Q: How does an antibody get a grip on a surface where charged and polar side chains, which are comfortable in water, mingle with a few greasy ones? That is the problem at this site on DNA topoisomerase III from Enterococcus faecium.

The target sequence is: MKAASEKQEAARHLGICPKCQEQEVLLYQKVAACTSEACDFKLWTTIAKKKLTATQLKEIIQNSRTSQPVKGLKGQKGSFEATIVLKEDFTTGFEFSEKKKTNFKKRTRRTTK

The starting antibody Fv is: VH: QVQLVQSGAEVKKPGSSVKVSCKASGGPLRIYNISWVRQAPGQGLEWMGWIIRRRGGINYAQKFQGRVIITADESSNTAYMELNSLKSEDTAVYYCAKVAVLFHKKSNEQFYIIIYIWGQGTMVTVSS VL: DIVLTQTPLSLPVSLGDQASISCRSSQSLLDSYGENWLHWYLQKPGQSPKLLIYKASILISGVPDRFSGSGSGTDFTLKISRVEAEDLGVYFCSQGYNPLSLTFGAGTKLELK

Backbone model:
């Protein structure tokens, strides 16, 4: 009971805040946020309609990017995959692998327009 | 990738000085809150001192007080460690490392440190 | 200075073994809010140290879940449930409880029998 509760609490700790570098980022239901009242760093847990795992959130916070492309991201042209990165302004962005240079198309069979 | 990149290996004579640089690159990492740690060949890790921006302060390990100078240049995103009056026992790999400085919400007086990003190390050899 | 005593200093293993490394502190590392300021590092041959676990039990991103950290106050343990070749190297504990005098354990070399 107590050991399991301690494991759950430890899993909420996502690492040192990349913006202020003074406090931790904790995982809440819909957001990962710096615990400092003076710091506005936030990382939403859903990006392009994909709920990120705690592991993926840790990767972004600690390494400024996911270790693997995230699958099932939703764009206007359908699903795509991309590495999620933390930009210098502390917002998220997408990075596409050189191994994945094909068009990101939904199974619509639309030709390139 | 965020990383700390240090200057290259140096060979020095006893009595001289060495100045090792440490530059933050590859992301949002800034050269705030840097600690220096050394490791003699086949030995453990030895803390030398830190520079912490928020406190505006520098703190040296007692062993190195008077011989070590730690500085940071925010405009070039580079920290430096200078060790003077070198002896053969100063032969070591010198690391810069990024530290997290965590304060209790109720007090700015007590803080704690986590060393969390290490540079690649700079070998300094002191021999006659 | 806070002295950290690691045991054993050398830990020969076969791949797949469980490994357990102890770090004992000369004074308590537990703060008044229940946090332990004890950290674990791995230094692989020819590399700089890398943080594995901070505040006794919180794993850094990319550290496999076969690693765990436990303990409180003066007695801390790092465990590897099934050693793999990539786990070999020297493990250090470190304390950040006293920010004016950071100290490290002497290291535990995890090596093949």
């Amino acid at each position: 009971m107590k050991a399991a509760s301690e494991k759950q609490e430890a899993a909420r700790h996502l690492g040192i805040c990349p913006k202020c570098q003074e406090q931790e980022v904790l995982l809440y239901q819909k957001v990962a946020a710096c615990t400092s009242e003076a710091c506005d760093f936030k990382l939403w847990t859903t990006i392009a309609k994909k709920k990120l795992t705690a592991t993926q959130l840790k990767e972004i916070i600690q390494n400024s990017r996911t270790s693997q492309p995230v699958k099932g991201l939703k764009g206007q042209k359908g699903s795509f995959e991309a590495t999620i990165v933390l930009k210098e302004d502390f917002t998220t962005g997408f990075e596409f692998s050189e191994k994945k240079k094909t068009n990101f198309k939904k199974r619509t069979r639309r030709t390139t327009k | 990738q965020v990383q700390l990149v240090q200057s290259g290996a140096e060979v020095k004579k006893p009595g001289s000085s060495v100045k090792v640089s440490c530059k933050a690159s590859g992301g949002p990492l800034r050269i705030y809150n840097i600690s220096w740690v050394r490791q003699a060949p086949g030995q453990g890790l030895e803390w030398m001192g830190w520079i912490i921006r928020r406190r505006g302060g520098i703190n040296y390990a007692q062993k190195f007080q008077g011989r070590v100078i730690i500085t940071a240049d925010e405009s070039s995103n580079t920290a430096y460690m200078e060790l003077n009056s070198l002896k053969s026992e100063d032969t070591a790999v010198y690391y810069c490392a990024k530290v997290a400085v965590l304060f209790h919400k109720k007090s700015n007086e007590q803080f704690y440190i986590i060393i969390y990003i290490w540079g690649q190390g700079t070998m300094v050899t002191v021999s006659s | 200075d806070i002295v950290l005593t690691q045991t054993p200093l050398s830990l020969p293993v076969s791949l797949g073994d469980q490994a357990s490394i102890s770090c004992r502190s000369s004074q308590s590392l537990l703060d008044s809010y229940g946090e332990n300021w004890l950290h674990w590092y791995l230094q692989k041959p020819g590399q700089s140290p890398k943080l594995l676990i901070y505040k006794a039990s919180i794993l850094i991103s990319g550290v496999p879940d076969r690693f765990s950290g436990s303990g409180s106050g003066t007695d801390f343990t790092l465990k590897i449930s099934r050693v793999e070749a990539e786990d070999l190297g020297v493990y250090f504990c470190s304390q950040g409880y006293n920010p004016l005098s950071l100290t490290f354990g002497a290291g535990t070399k995890l090596e093949l029998k």

A: Any polar group it buries needs a partner to make up for lost water. Every structure here is a model, and every verdict on binding is computed, not measured. HC and LC mark the binder's heavy and light chains, numbered sequentially rather than by an antibody scheme. Each candidate is compared with the incumbent, the best design so far.

Q: Is predicted binding poorer with leucine in place of LC Ile60?

A: No, it is comparable, and the starting design stays. Both isomers only graze target Gln62 from this framework position. LC Glu35 also comes near the like-charged target Glu24, with no evident net cost.

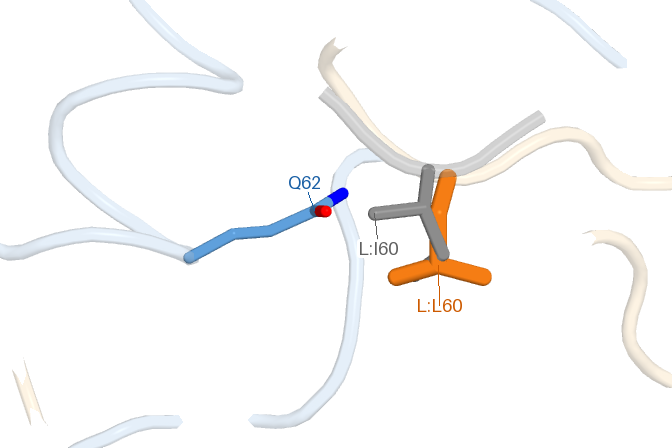
Leucine in place of LC Ile60 beside target Gln62, with the old side chain gray, the new one orange and the target blue. Dashes in these pictures mark polar contacts in a single prediction; the description keeps to bonds found in a majority of the models.

Q: What does alanine in place of HC Val101 do to the strength of the complex?

A: It strengthens it in the prediction, and this candidate becomes the incumbent. In CDR-H3, valine brushes target Gln21 and Glu22, while alanine brushes Glu22 and Gln23. HC Leu102 stops resting against target Gln23. A smaller, unbranched residue may let the loop settle more easily, but the contacts do not explain the gain.

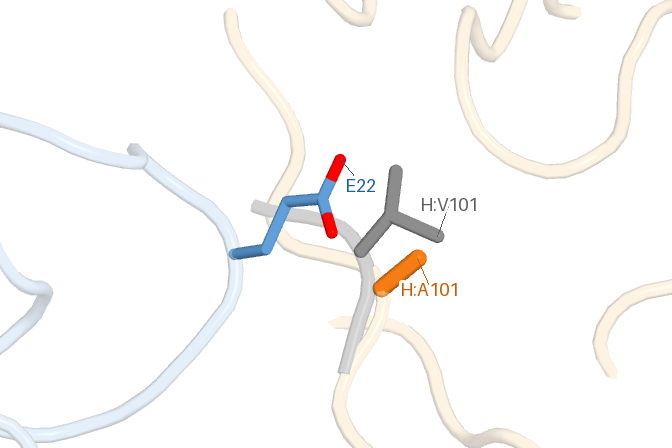
Alanine in place of HC Val101, with target Glu22.

Q: Does binding survive leucine in place of HC Pro28 together with aspartate in place of HC Arg30?

A: Yes, at about the same predicted strength, so neither is kept. In CDR-H1, proline lies against target Phe90, and leucine extends that contact to Leu86, Lys87 and Glu88. Aspartate hydrogen-bonds to target Gln21, which arginine hardly reaches, and the CDR-H3 contacts shift too. The two mutations could each be neutral, or they could cancel.

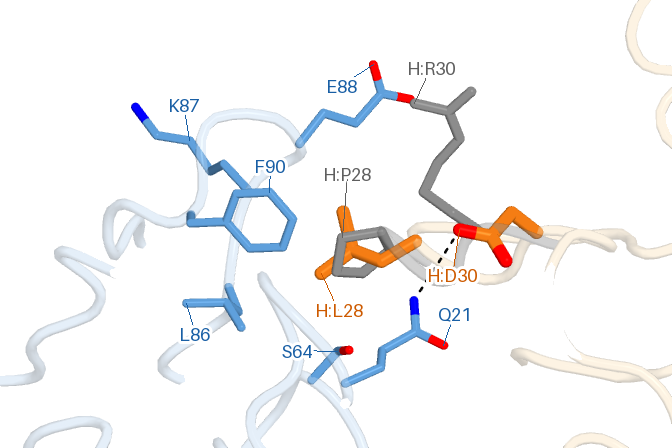
Leucine in place of HC Pro28 and aspartate in place of HC Arg30, with target Gln21, Leu86, Lys87, Glu88 and Phe90.

Q: Would a colleague be justified in expecting weaker binding from lysine in place of HC Arg30?

A: No, predicted binding is similar, and arginine stays. Both side chains are long and positive, and both merely skim target Gln21.

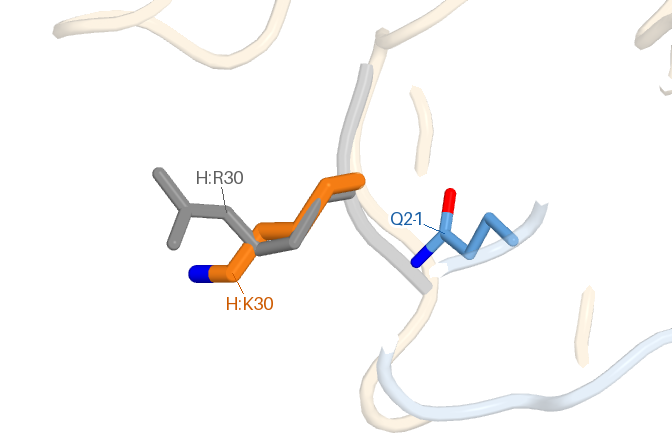
Lysine in place of HC Arg30, with target Gln21.

Q: How does valine in place of HC Tyr116 affect the complex?

A: It is predicted to weaken it, so tyrosine remains. This CDR-H3 ring rests on target Ile16, which the shorter valine scarcely reaches. Lost hydrophobic cover is a plausible cost, even though HC Phe103 gains packing and a backbone hydrogen bond with target Glu22.

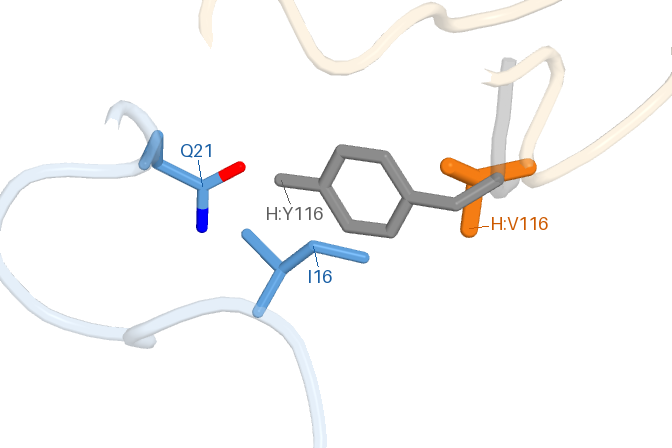
Valine in place of HC Tyr116, with target Ile16 and Gln21.

Q: Does binding hold up with leucine in place of LC Ile60, now alongside HC Ala101?

A: Yes, it is predicted to be about level, and the incumbent stands. This time leucine sits more closely against target Gln62, and LC Tyr54 against target Gly15, without an appreciable benefit.

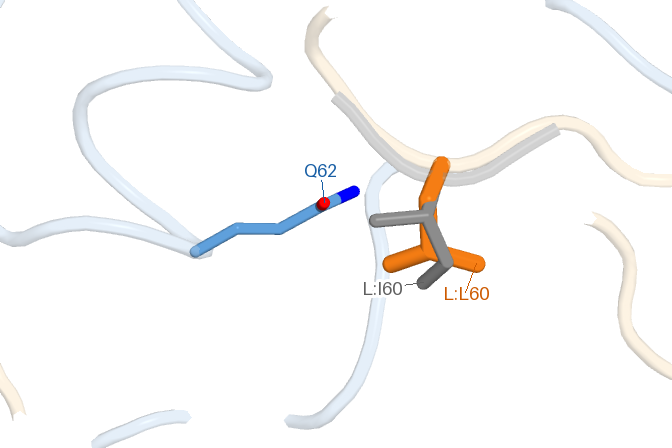
Leucine in place of LC Ile60, with target Gln62.

Q: Does the candidate with tyrosine in place of HC Arg54 bind more poorly?

A: No, the prediction is much the same, so arginine is retained. Either CDR-H2 residue leans on target Glu22. Arginine forms a salt bridge there in the starting design but not in the incumbent, which may be why its charge is dispensable.

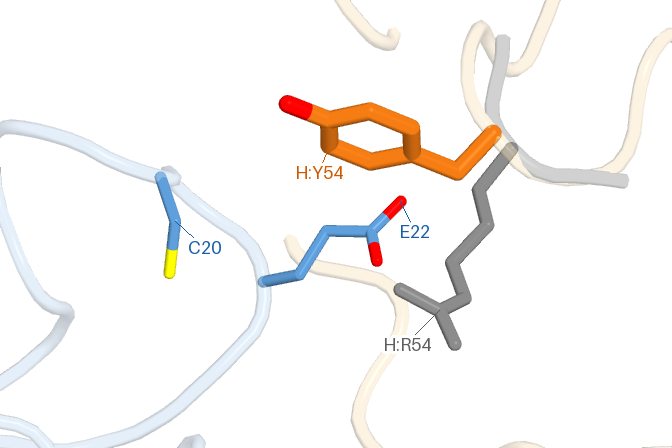
Tyrosine in place of HC Arg54, with target Cys20 and Glu22.

Q: What do valine in place of LC Leu59 and tyrosine in place of LC Ile60 do to affinity?

A: They lower the computed affinity, and both are dropped. Valine preserves the backbone hydrogen bond to target Lys58, and tyrosine makes fuller contact with target Gln62 than isoleucine does. Those contacts do not account for the loss, and neither framework mutation can be blamed alone.

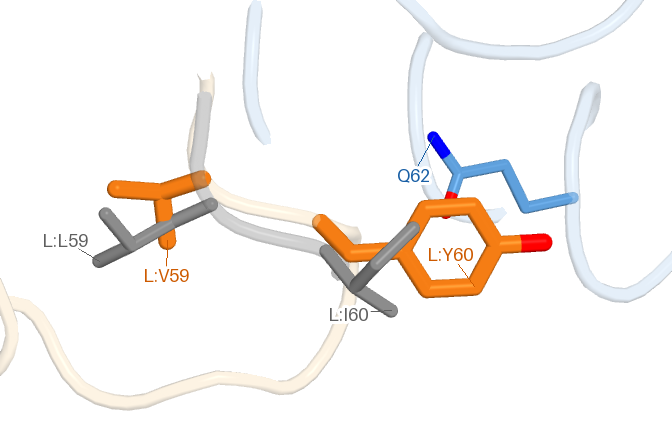
Valine in place of LC Leu59 and tyrosine in place of LC Ile60, with target Gln62.

Q: Does binding come through intact with leucine in place of HC Gly57?

A: Yes, it is essentially unchanged in the model, and glycine stays. Neither residue makes lasting contact with the target from this CDR-H2 position. Elsewhere HC Pro28 gains some packing, while HC Arg54 and HC Leu102 lose some.

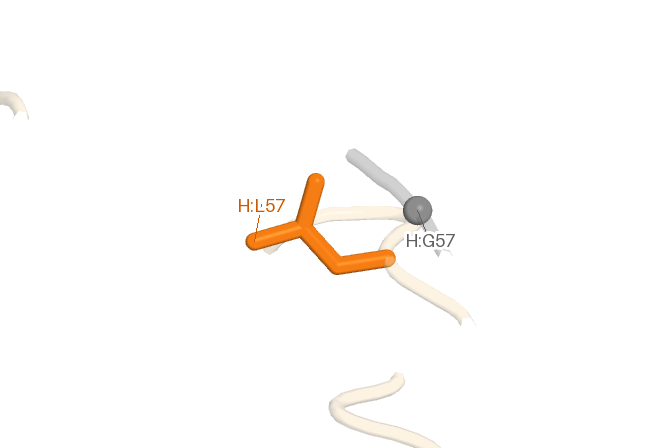
Leucine in place of HC Gly57, with no target residue near enough to draw.

Q: Should I expect poorer binding with phenylalanine in place of HC Pro28?

A: No, it is predicted to bind more strongly, and it becomes the incumbent. Where proline meets only target Phe90, the ring spreads across Leu86, Lys87, Glu88 and Phe90. The backbones of HC Phe28 and HC Arg30 also gain hydrogen bonds to target Gln21. Leucine reaches the same patch in the earlier pair without a net gain, so the broad aromatic face or the resettled backbone may be what helps.

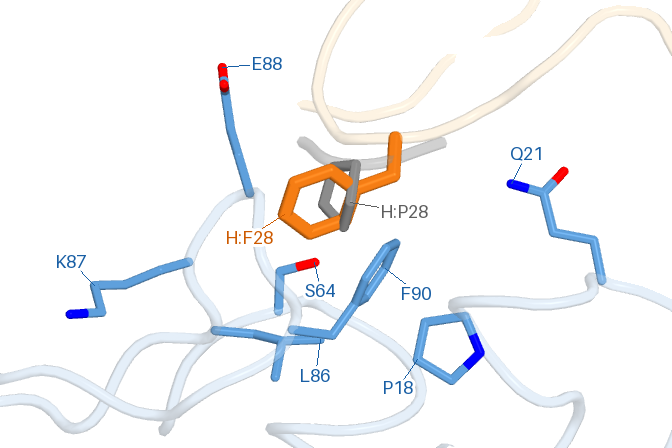
Phenylalanine in place of HC Pro28, with target Gln21, Leu86, Lys87, Glu88 and Phe90.

Q: What happens to the complex with threonine in place of LC Ile58?

A: It weakens in the prediction, so isoleucine is kept. In CDR-L2, isoleucine nestles against target Ala10 and His13, while the smaller, polar threonine makes only glancing contact. That methyl group and ring probably prefer a larger nonpolar partner.

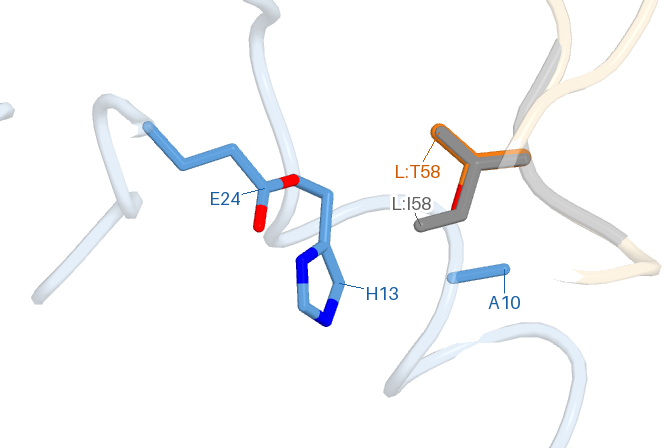
Threonine in place of LC Ile58, with target Ala10, His13 and Glu24.

Q: Does binding withstand valine in place of LC Leu30?

A: Yes, predicted binding hardly moves, and the incumbent is unchanged. Neither side chain steadily engages the target from this part of CDR-L1.

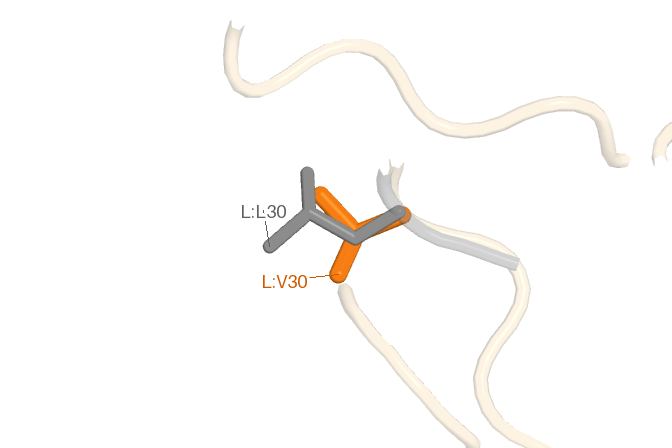
Valine in place of LC Leu30, with no target residue near enough to draw.

Q: Is binding poorer with phenylalanine in place of LC Tyr54 and arginine in place of LC Ser61?

A: Yes, it is predicted to be far poorer, and both are discarded. Without the tyrosine hydroxyl, CDR-L2 loses hydrogen bonds to target Glu24 and the backbone of target Gly15, although the new ring lies against His13 and Glu24. Arginine spreads over target Lys58, Glu59, Gln62 and Asn63 but loses serine's backbone hydrogen bond with Gln62. The missing hydrogen bonds are a likely cause, though each mutation's share is unknown.

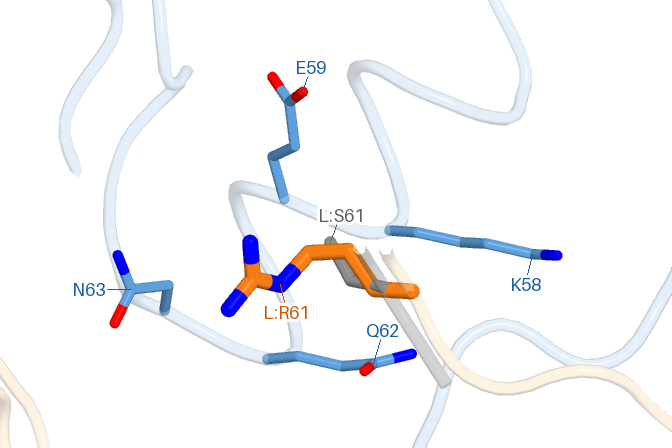
Arginine in place of LC Ser61, with target Lys58, Glu59, Gln62 and Asn63.

Q: What does serine in place of HC Leu29 do to binding strength?

A: It reduces the modelled strength, so leucine stays. Leucine lightly touches target Gln21, whereas serine has no stable contact. That glutamine also loses its hydrogen bonds with the HC Phe28 and HC Arg30 backbones and its packing with HC Lys98, while HC Gln1 picks up target Asn63. Leucine's bulk may support the shape of CDR-H1.

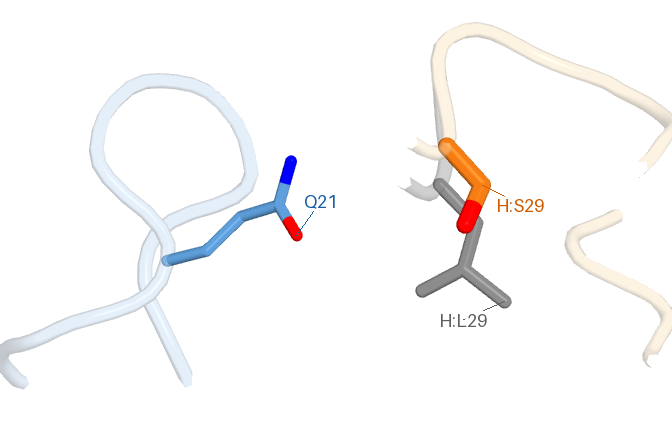
Serine in place of HC Leu29, with target Gln21.

Q: Does binding survive glutamine in place of HC Tyr116 plus arginine in place of LC Ser57?

A: Yes, and it is predicted to improve, so both join the incumbent. Serine only grazes target Ala10, but arginine lies along Ala10 and Glu6 on that helix and forms a salt bridge with Glu6. Glutamine gives up tyrosine's packing, just brushing target Ile16 and Gln21. HC Phe28 adds contact with target Ser64, and HC Phe103 gains packing and a backbone hydrogen bond with target Glu22.

The CDR-H1 hydrogen bonds and HC Lys98 packing at target Gln21 disappear here too, so they seem not to be essential. The salt bridge is an attractive explanation for the gain, but neither mutation is tested alone.

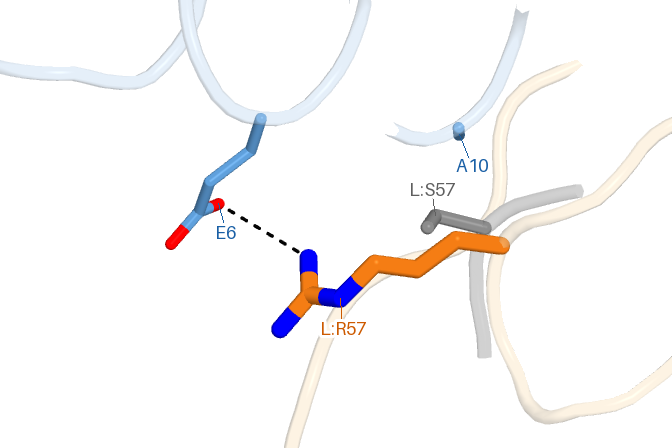
Arginine in place of LC Ser57, with target Glu6 and Ala10.

Q: Does binding fall below the incumbent's with aspartate in place of HC Glu109 and alanine in place of LC Ser61?

A: No, the predictions are comparable, and neither is adopted. Neither acidic CDR-H3 residue holds a target contact. Alanine keeps serine's packing against target Lys58 and Gln62, adds Glu59 and preserves the backbone hydrogen bond with Gln62, suggesting that the serine hydroxyl is unnecessary.

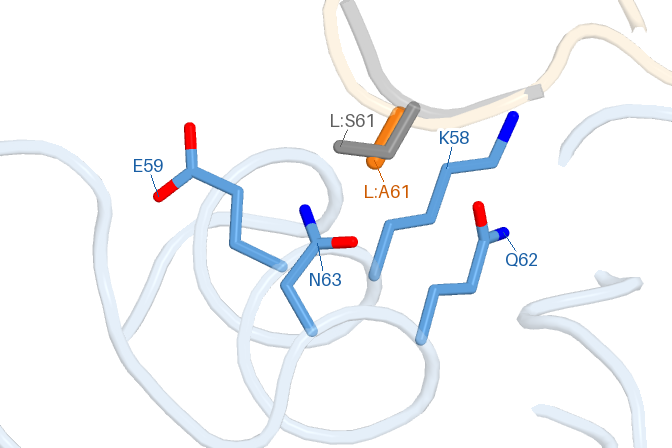
Alanine in place of LC Ser61, with target Lys58, Glu59, Gln62 and Asn63.

Q: Which design is best overall?

A: The one carrying HC Phe28, HC Ala101, HC Gln116 and LC Arg57. It is predicted to bind far better than the start, and its interface is modelled with confidence.

Its sequence is: VH: QVQLVQSGAEVKKPGSSVKVSCKASGGFLRIYNISWVRQAPGQGLEWMGWIIRRRGGINYAQKFQGRVIITADESSNTAYMELNSLKSEDTAVYYCAKVAALFHKKSNEQFYIIIQIWGQGTMVTVSS VL: DIVLTQTPLSLPVSLGDQASISCRSSQSLLDSYGENWLHWYLQKPGQSPKLLIYKARILISGVPDRFSGSGSGTDFTLKISRVEAEDLGVYFCSQGYNPLSLTFGAGTKLELK

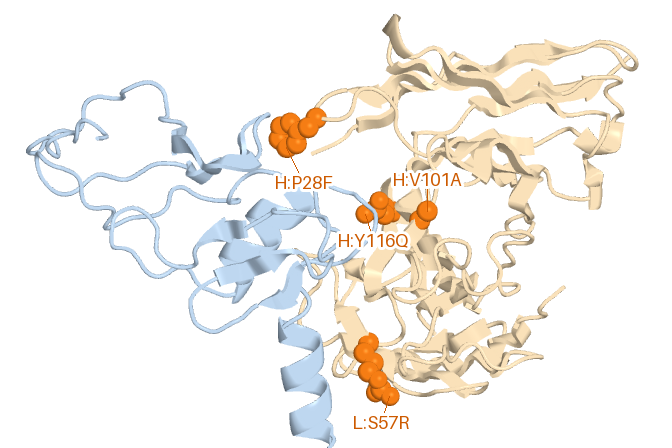
The whole final complex, with the target pale blue, the binder pale orange and the side chains that differ from the start as orange spheres.

Q: What does this target want from a binder?

A: On the heavy chain, the predictions favor an aromatic ring at HC 28 against the target stretch from Leu86 to Phe90, leucine at HC 29 and a small residue at HC 101. In CDR-H3, HC Lys98 hydrogen-bonds to target Gln21, HC Ala100 and HC Leu102 cover target Ile16, and the HC Phe103 backbone bonds to target Glu22 and Gln23, though no candidate varies those binder residues.

On the light chain, the favored design meets target Glu24 with the LC Tyr54 hydroxyl and the LC Lys55 charge, and target Ala10 and His13 with nonpolar LC Ile58. LC Arg57 pairs with target Glu6, with a benefit seen only alongside HC Gln116. Backbone hydrogen bonds link LC 59 to target Lys58 and LC 61, as serine or alanine, to target Gln62.

The predictions argue against small polar replacements at HC 29 and LC 58, valine at HC 116, LC Val59 combined with LC Tyr60 and, most strongly, LC Phe54 combined with LC Arg61.